# Mutating a minibinder against a Vibrio TetR regulator

The target is a TetR family transcriptional regulator from Vibrio, possibly just one domain of it.

Target sequence: MTKQETALYKWLEQQNEKGVLKIEDIDTASIQLHSLIKGSCFWPQLMGMSDVMAEDAVMQLAESTADLFLARYLV

Starting minibinder: MSEKEKEILEALEELSEDLEEVAEAFEEASEILESNEDSDDEDAKVIAALRAIRALIRGYQAYIKFIRKLLQ

This is the structural model for those sequences.
């Protein structure tokens, strides 16, 4: 597990404890979020199918990913 | 130390610096939520989530930059 994957897990735990998010299974939610991001950017970049994204593309991916994730978990 | 070993150490330092920036971004996301903890501000919650997710994307890109330097 990468340092950023560990940081996400802890962040999700904190938001769940605060009631900002409602997550029944932190492991599942963490995997879902990482998978959305890895599929969209990490794997294509690792395979040489795309370049490192410019900042505007990063923001667009973050917005679409947040919309999907928050539709599931936002209280 | 060989030239290749120096390049690898420099790449590791760069990765470490990039990941520290990611950690700082998570702290900023948490501060947004703490500053708005007593309100029903949906925009603040969305902004915090965006900052956290953007940090994850940048973290994955930091690993890609590192891997590409190892493979050069």
């Amino acid at each position: 597990m990468t340092k950023q994957e560990t940081a996400l897990y802890k962040w999700l735990e904190q938001q769940n404890e605060k009631g900002v998010l409602k997550i029944e299974d932190i492991d599942t939610a963490s995997i879902q979020l990482h998978s959305l991001i890895k599929g969209s950017c990490f794997w294509p970049q690792l395979m040489g199918m795309s370049d490192v994204m410019a900042e505007d593309a990063v923001m667009q991916l973050a917005e679409s990913t947040a919309d999907l994730f928050l539709a599931r978990y936002l209280v | 130390m060989s030239e290749k070993e120096k390049e690898i150490l420099e790449a590791l330092e760069e990765l470490s610096e990039d990941l520290e920036e990611v950690a700082e971004a998570f702290e900023e996301a948490s501060e947004i939520l703490e500053s708005n903890e007593d309100s029903d501000d949906e925009d603040a919650k969305v902004i915090a989530a965006l900052r956290a997710i953007r940090a994850l994307i940048r973290g994955y890109q930091a690993y890609i930059k590192f891997i590409r330097k190892l493979l050069q």

Every structure and binding outcome here comes from computation, and none has been measured.

## Trial 1: Val46Ala

Val46, in the binder's second helix, only grazes the target's Leu70. Does Val46Ala weaken or strengthen the association with the target?

Prediction: It does neither, so the starting design stays.

Alanine grazes the same leucine, although binder Leu50 loses touch with target Ala66. So marginal a contact probably leaves little to lose by trimming.

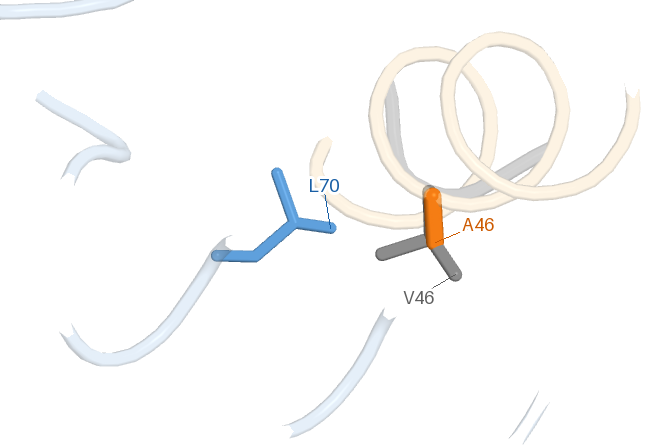
Val46Ala beside target Leu70, with the old side chain in gray, the new one in orange and target residues in blue. Dashes in these pictures mark polar contacts in a single prediction; the description keeps to bonds found in a majority of the models.

## Trial 2: Ile53Glu

Further along that helix, Ile53 rests against the target's Leu33, Ala62, Thr65 and Ala66. Does the Ile53Glu variant hold on more tightly?

Prediction: Seemingly not; its grip loosens.

The modelled pose is too uncertain to reveal new contacts. A likely problem is burying a charge in a mostly nonpolar patch, where little compensates for the water it must shed.

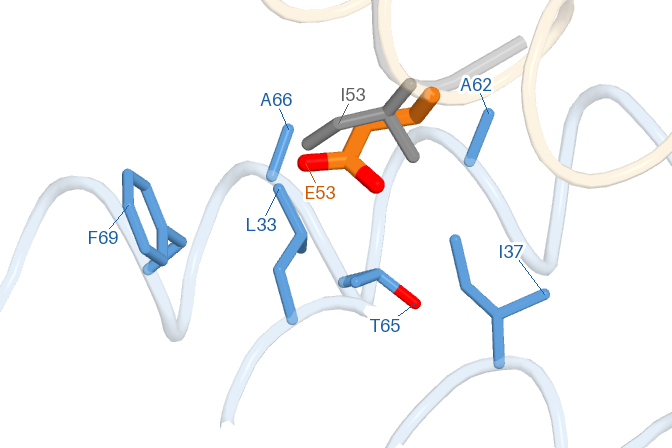
Ile53Glu with target Leu33, Ile37, Ala62, Thr65, Ala66 and Phe69.

## Trial 3: Ile57Thr

One turn on, binder Ile57 nestles among the target's Ile37, Val58, Leu61 and Ala62. Does Ile57Thr reduce the binder's hold?

Prediction: Yes, the hold is reduced.

Again, no reliable pose emerges. Threonine is smaller and more polar than isoleucine, so it plausibly underfills this greasy pocket and leaves its hydroxyl without a partner.

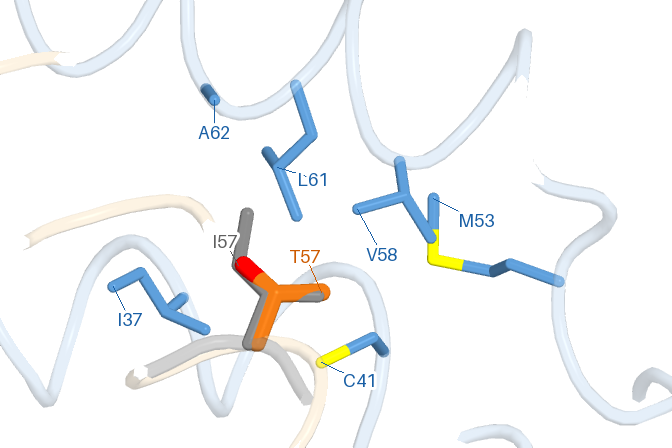
Ile57Thr among target residues including Ile37, Val58, Leu61 and Ala62.

## Trial 4: Lys45Gln

Lys45, in the binder's second helix, lies against the target's Val20 and Leu74. Weaker or stronger: the binder with Lys45Gln?

Prediction: Neither, and lysine stays.

Glutamine keeps both contacts. Elsewhere, binder Val22, Ser30 and Leu56 pick up interactions while Tyr63 loses one. Position 45 seems to contribute through the carbon portion of its side chain, with little need for the charge.

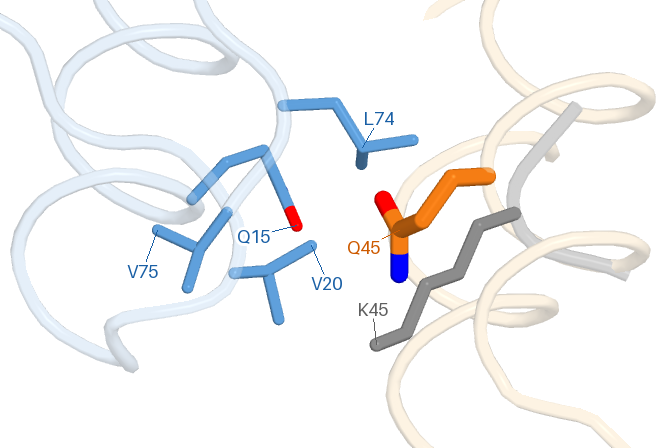
Lys45Gln near target Gln15, Val20, Leu74 and Val75.

## Trial 5: Leu56Val

Leu56, midway along the binder's second helix, touches the target's Gln4, Leu8, Leu33 and Ile37. Does the Leu56Val variant bind more tightly or more loosely than the starting design?

Prediction: Much more tightly. It becomes the best design so far.

Valine keeps only target Leu8 and Ile37. Meanwhile, Leu19 and Val22 in the binder's first helix meet target Lys3 and Gln4, respectively. Binder Tyr60 gains packing against target Glu5 but loses its hydrogen bond to His34, and binder Ile67 leaves target Leu46. A shorter side chain may let both helices settle more comfortably against the start of the target chain.

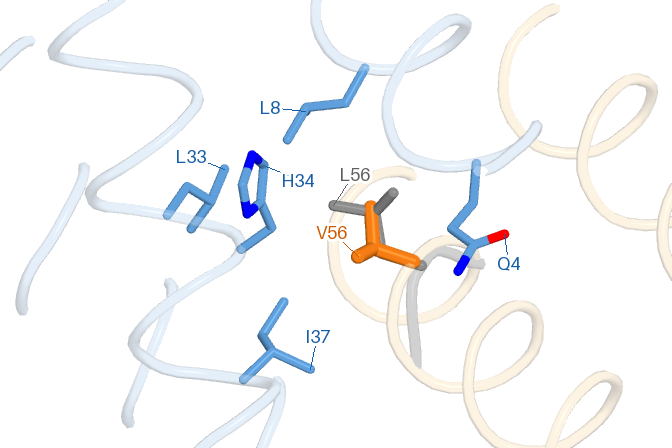
Leu56Val with target Gln4, Leu8, Leu33, His34 and Ile37.

## Trial 6: Ala23Glu

Ala23, in the binder's first helix, has no consistent contact with the target. Does Ala23Glu weaken or strengthen the association?

Prediction: It strengthens it, and joins Val56 in the best design so far.

Glutamate just brushes target Lys3 and Ala7, while binder Tyr63 loses a hydrogen bond to the backbone of that lysine. Attraction between opposite charges could help, but no salt bridge appears, and the contacts alone don't explain the gain.

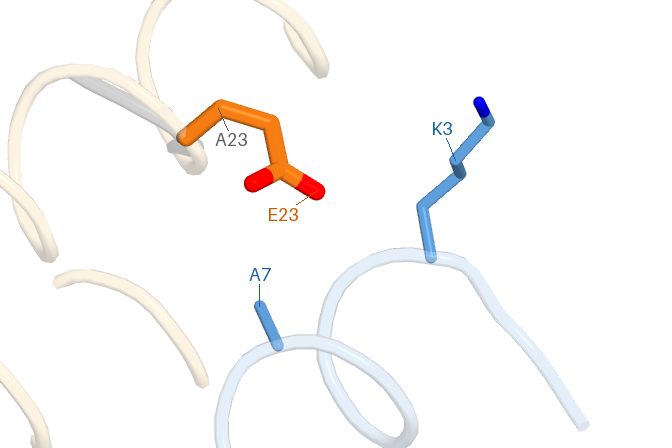
Ala23Glu beside target Lys3 and Ala7.

## Trial 7: Arg58Lys

Arg58, in the binder's second helix, forms a salt bridge with the target's Glu55. Does the Arg58Lys variant hold on more tightly?

Prediction: Seemingly not; its grip stays similar, and arginine remains.

Lysine preserves the bridge, and binder Arg54 now pairs with the same glutamate. Either positive side chain appears to serve here.

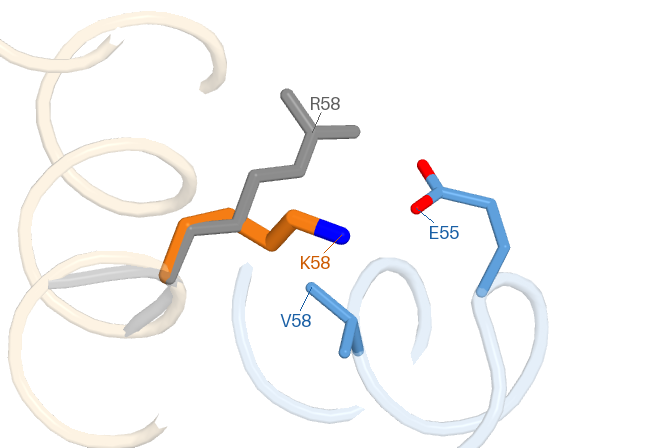
Arg58Lys near target Glu55 and Val58.

## Trial 8: Tyr60Ser

Tyr60, in the binder's second helix, packs against the target's Gln4, Glu5, His34, Ile37, Lys38 and Phe42, and hydrogen-bonds to Glu5. Does Tyr60Ser reduce the binder's hold?

Prediction: Yes, the hold is greatly reduced.

Serine reaches only target Phe42, and a regained contact between binder Ile67 and target Leu46 doesn't make up for it. Serine keeps a hydroxyl, but apparently needs the ring's bulk and reach to occupy this site.

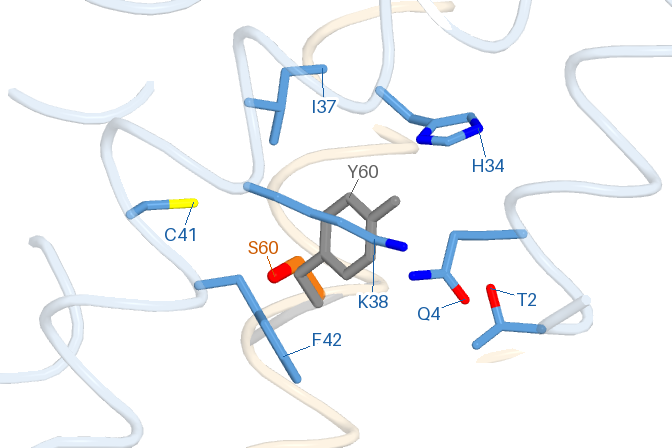
Tyr60Ser among target residues including Gln4, His34, Ile37, Lys38 and Phe42.

## Trial 9: Ser30Thr

Ser30, in the binder's first helix, hydrogen-bonds to the target's Trp11. Weaker or stronger: the binder with Ser30Thr?

Prediction: Neither, so serine stays.

Threonine makes the same hydrogen bond. In this version of the binder, its extra methyl group seems to be accommodated without adding anything.

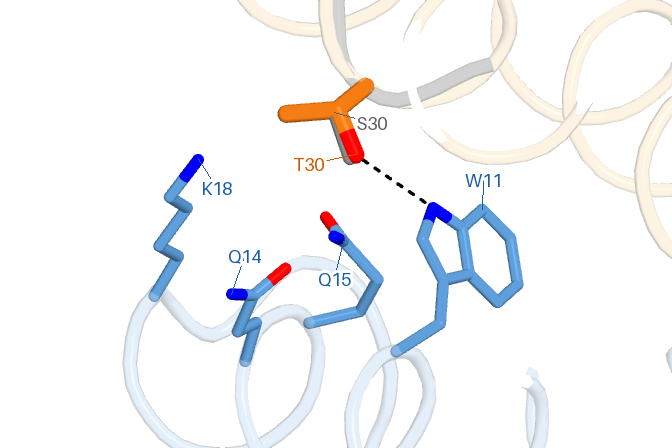
Ser30Thr with target Trp11, Gln14, Gln15 and Lys18.

## Trial 10: Arg54Lys

Arg54, in the binder's second helix, lies along the target's Val58 and Met59. Does the Arg54Lys variant bind more tightly or more loosely than the best design so far?

Prediction: More loosely.

Lysine keeps target Met59 but trades Val58 for Ala62. Binder Ile57, Tyr60 and Ile67 gain contacts, yet Gln61 loses its hydrogen bond to target Gln45 and its packing on Met53. Since the charge is unchanged, arginine's longer, flat-ended shape may be what helps seat this helix.

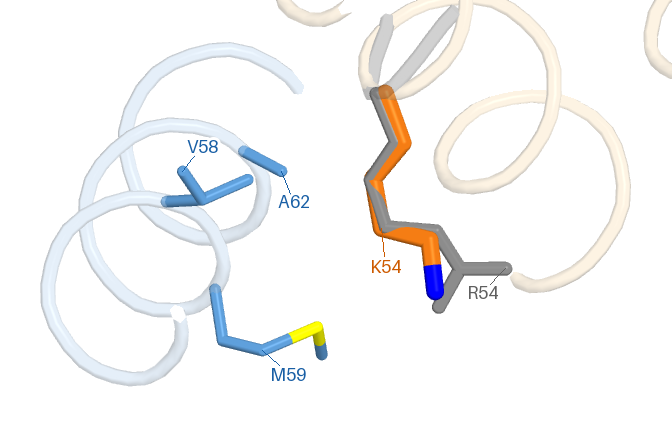
Arg54Lys beside target Val58, Met59 and Ala62.

## Trial 11: Phe26Trp

Phe26, in the binder's first helix, sits against the target's Ala7, Leu8 and Trp11. Does Phe26Trp weaken or strengthen the association?

Prediction: It weakens it sharply.

Tryptophan touches the same residues, but its neighbors are disturbed. Binder Ala29 and Ser30 let go of target Trp11, and binder Leu19 leaves target Lys3. New interactions elsewhere, including a salt bridge from binder Glu23 to that lysine, don't compensate. The larger ring probably nudges the first helix out of position.

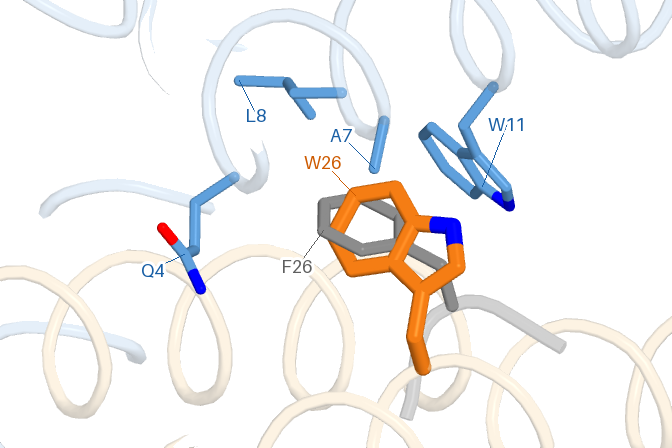
Phe26Trp with target Gln4, Ala7, Leu8 and Trp11.

## Trial 12: Tyr63Ala

Tyr63, late in the binder's second helix, covers the target's Thr2 and Gln4. Does the Tyr63Ala variant hold on more tightly?

Prediction: Seemingly not; its grip loosens a great deal.

Alanine makes no lasting contact. Binder Gln61 also loses its packing on target Met53, although binder Ile67 regains target Leu46. The tyrosine ring likely helps pin down the start of the target chain, which a methyl group cannot reach.

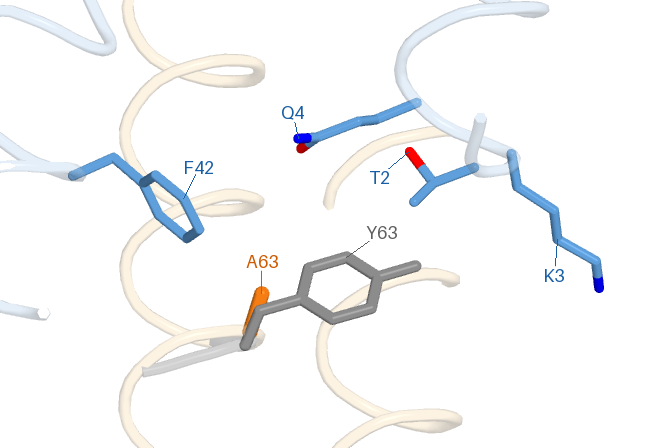
Tyr63Ala near target Thr2, Lys3, Gln4 and Phe42.

## Trial 13: Tyr60Glu

Binder Tyr60 spans the site from the target's Gln4 and Glu5 across to His34, Ile37, Lys38 and Phe42. Does Tyr60Glu reduce the binder's hold?

Prediction: Yes, and by a wide margin.

Glutamate touches target Phe42 and forms a salt bridge with Lys38, but also brings its negative charge close to target Glu5. That repulsion may hurt, though uncharged serine fares badly too. The shared problem is probably the missing ring.

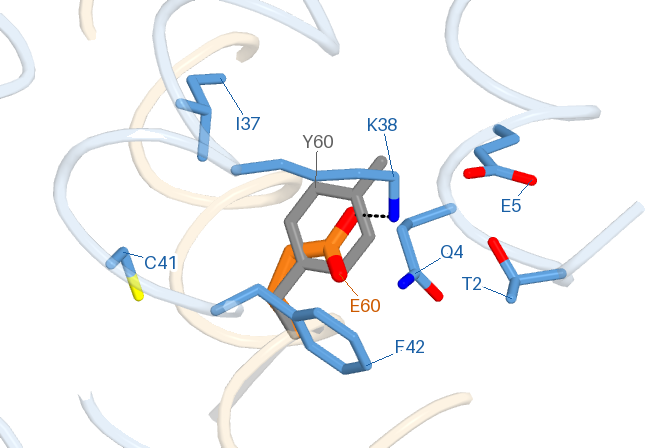
Tyr60Glu among target residues including Glu5, Ile37, Lys38 and Phe42.

## Trial 14: Leu19Ala

Leu19, in the binder's first helix, leans on the target's Lys3. Weaker or stronger: the binder with Leu19Ala?

Prediction: Much weaker.

Alanine still touches the lysine, and binder Ile53 and Ile67 even gain contacts, so the contact pattern doesn't account for the drop. Leucine may bury more surface or support the binder's own fold.

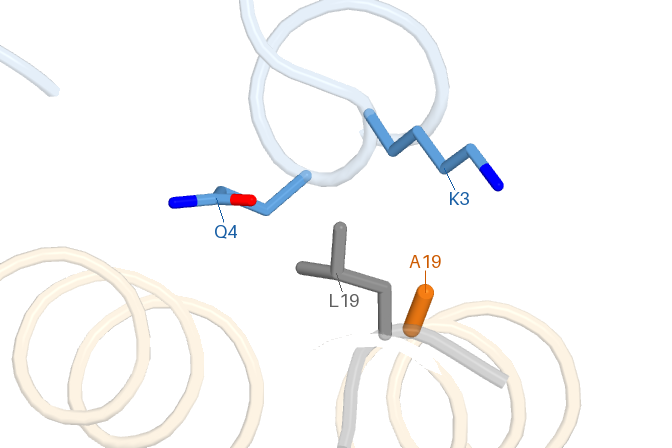
Leu19Ala beside target Lys3 and Gln4.

## Trial 15: Ile53Thr

Binder Ile53 still rests on the target's Leu33, Ala62, Thr65 and Ala66. Does the Ile53Thr variant bind more tightly or more loosely than the best design so far?

Prediction: More tightly. Thr53 is carried forward with Val56 and Glu23.

Threonine touches only target Ala62 and Thr65. Binder Leu50 shifts from target Ala66 to Met59, and binder Tyr63 recovers its hydrogen bond to the backbone of target Lys3. Together with the earlier glutamate result, this suggests a site that welcomes a compact, neutral side chain, even a polar one, but resists a longer, charged one.

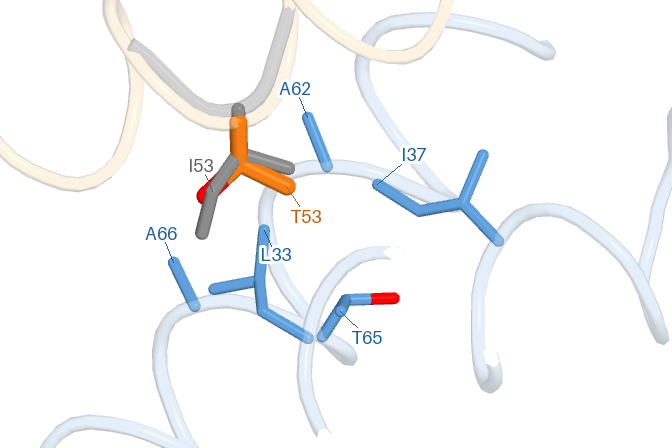
Ile53Thr with target Leu33, Ile37, Ala62, Thr65 and Ala66.

## Trial 16: Ser30Thr

Binder Ser30 still hydrogen-bonds to the target's Trp11, now in a design carrying Thr53. Does Ser30Thr weaken or strengthen the association here?

Prediction: It weakens it substantially.

The hydrogen bond survives, but binder Leu19, Val22 and Tyr60 lose interactions with target Lys3, Gln4 and Glu5, respectively. The same mutation is predicted to be neutral alongside Ile53. Perhaps Thr53 seats the binder in a way that leaves less room for the methyl group: a mutation's effect can depend on the rest of the sequence.

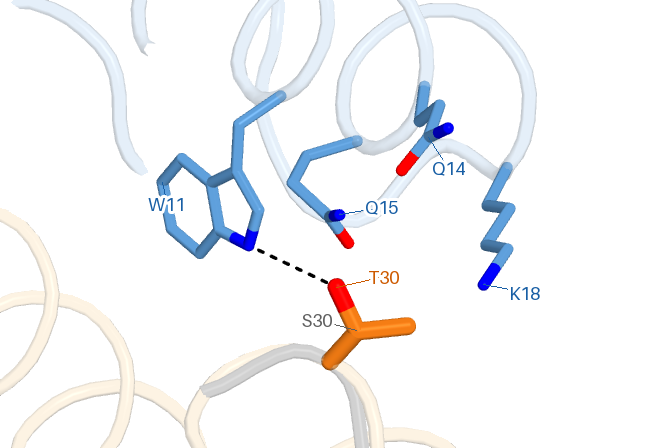
Ser30Thr near target Trp11, Gln14, Gln15 and Lys18.

## Trial 17: Leu50Thr

Leu50, in the binder's second helix, contacts the target's Met59, Ala62 and Glu63. Does the Leu50Thr variant hold on more tightly?

Prediction: Seemingly not; its grip is about the same, and leucine stays.

Threonine keeps the same partners. Binder Thr53 gains target Ile37, while binder Arg54 loses target Met59. This partly polar patch seems not to require a large hydrophobic residue.

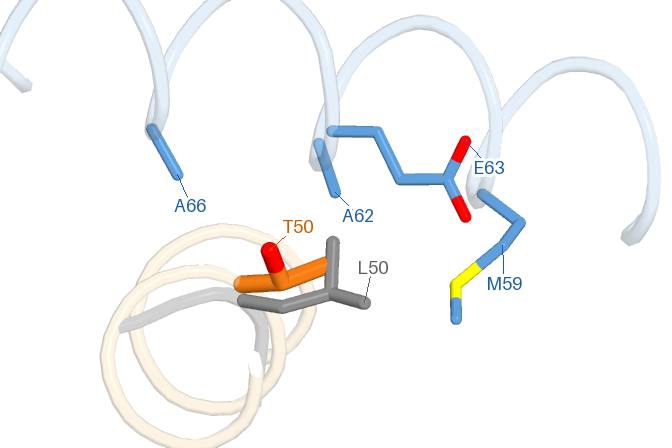
Leu50Thr with target Met59, Ala62, Glu63 and Ala66.

## Trial 18: Phe26Leu

The ring of binder Phe26 lies against the target's Ala7, Leu8 and Trp11. Does Phe26Leu reduce the binder's hold?

Prediction: Yes, severely.

Leucine keeps target Ala7 and Trp11, adding a hydrogen bond from its backbone to the latter, but misses Leu8. Binder Val22 also loses target Gln4, and binder Tyr60 loses target Glu5. With both larger and smaller replacements faring poorly, the site appears closely matched to phenylalanine.

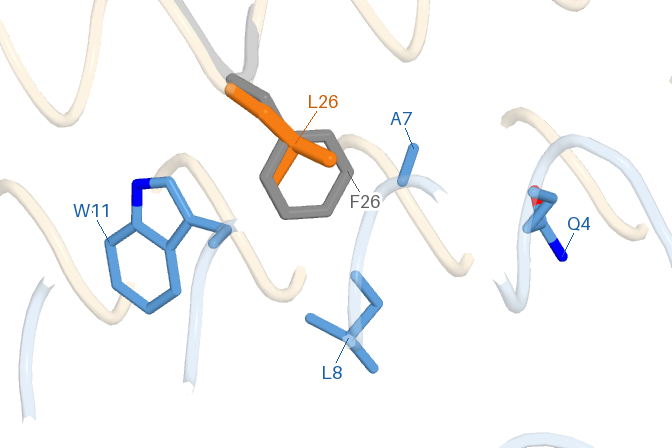
Phe26Leu beside target Gln4, Ala7, Leu8 and Trp11.

## Trial 19: Glu34Asp

Glu34, late in the binder's first helix, forms a salt bridge with the target's Lys18. Weaker or stronger: the binder with Glu34Asp?

Prediction: Neither, and glutamate is kept.

Aspartate maintains the bridge, probably because the flexible lysine can adjust to a shorter partner.

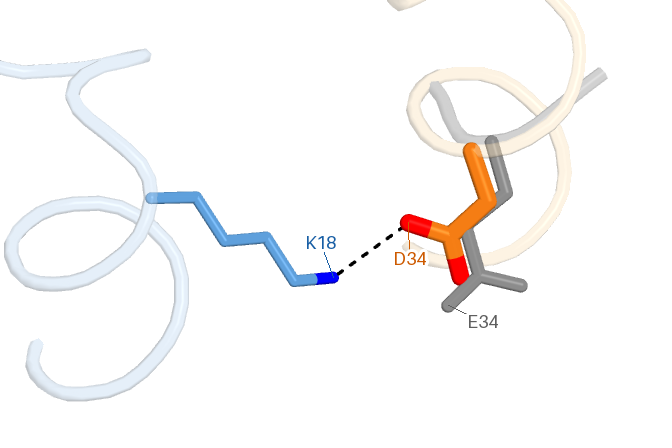
Glu34Asp next to target Lys18.

## The resulting design

The overall best design carries Ala23Glu + Ile53Thr + Leu56Val. It is predicted to bind far better than the starting design, and its interface is modelled with confidence.

Final sequence: MSEKEKEILEALEELSEDLEEVEEAFEEASEILESNEDSDDEDAKVIAALRATRAVIRGYQAYIKFIRKLLQ

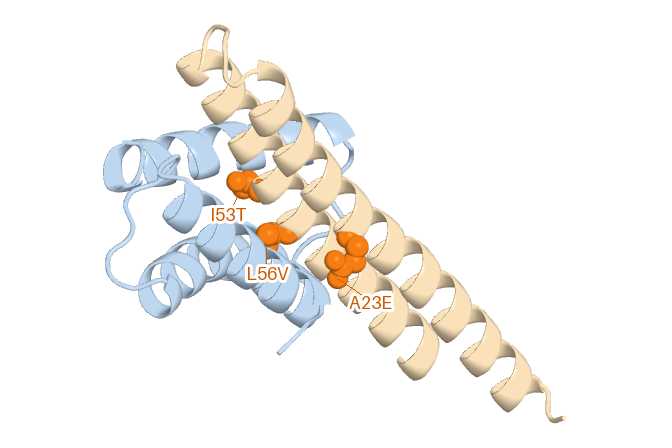
The final complex, with the target in pale blue, the binder in pale orange and side chains that differ from the start as orange spheres.

## What this target wants from a binder

The predictions favor aromatic anchors at binder positions 26, 60 and 63. Phe26 fits against target Ala7, Leu8 and Trp11, Tyr60 spans from target Glu5 to Phe42, and Tyr63 covers the start of the target chain. Binder Ile57 supplies hydrophobic bulk near target Ile37 and Leu61, and Leu19 and Arg54 both do better than the shorter replacements tried.

At the center of the binder's second helix, the predictions favor compact, branched side chains: valine at 56 and threonine at 53. Glutamate is preferred to alanine at binder position 23, near target Lys3. Positions 45, 46 and 50 tolerate the changes tried, and the salt bridges from binder positions 34 and 58 survive swaps that preserve charge.

The predictions argue against resizing binder Phe26, removing either tyrosine ring, putting glutamate at 53 or threonine at 57, and pairing Thr30 with Thr53. Throughout, how well a side chain lets its neighbors sit appears to matter as much as what it touches itself.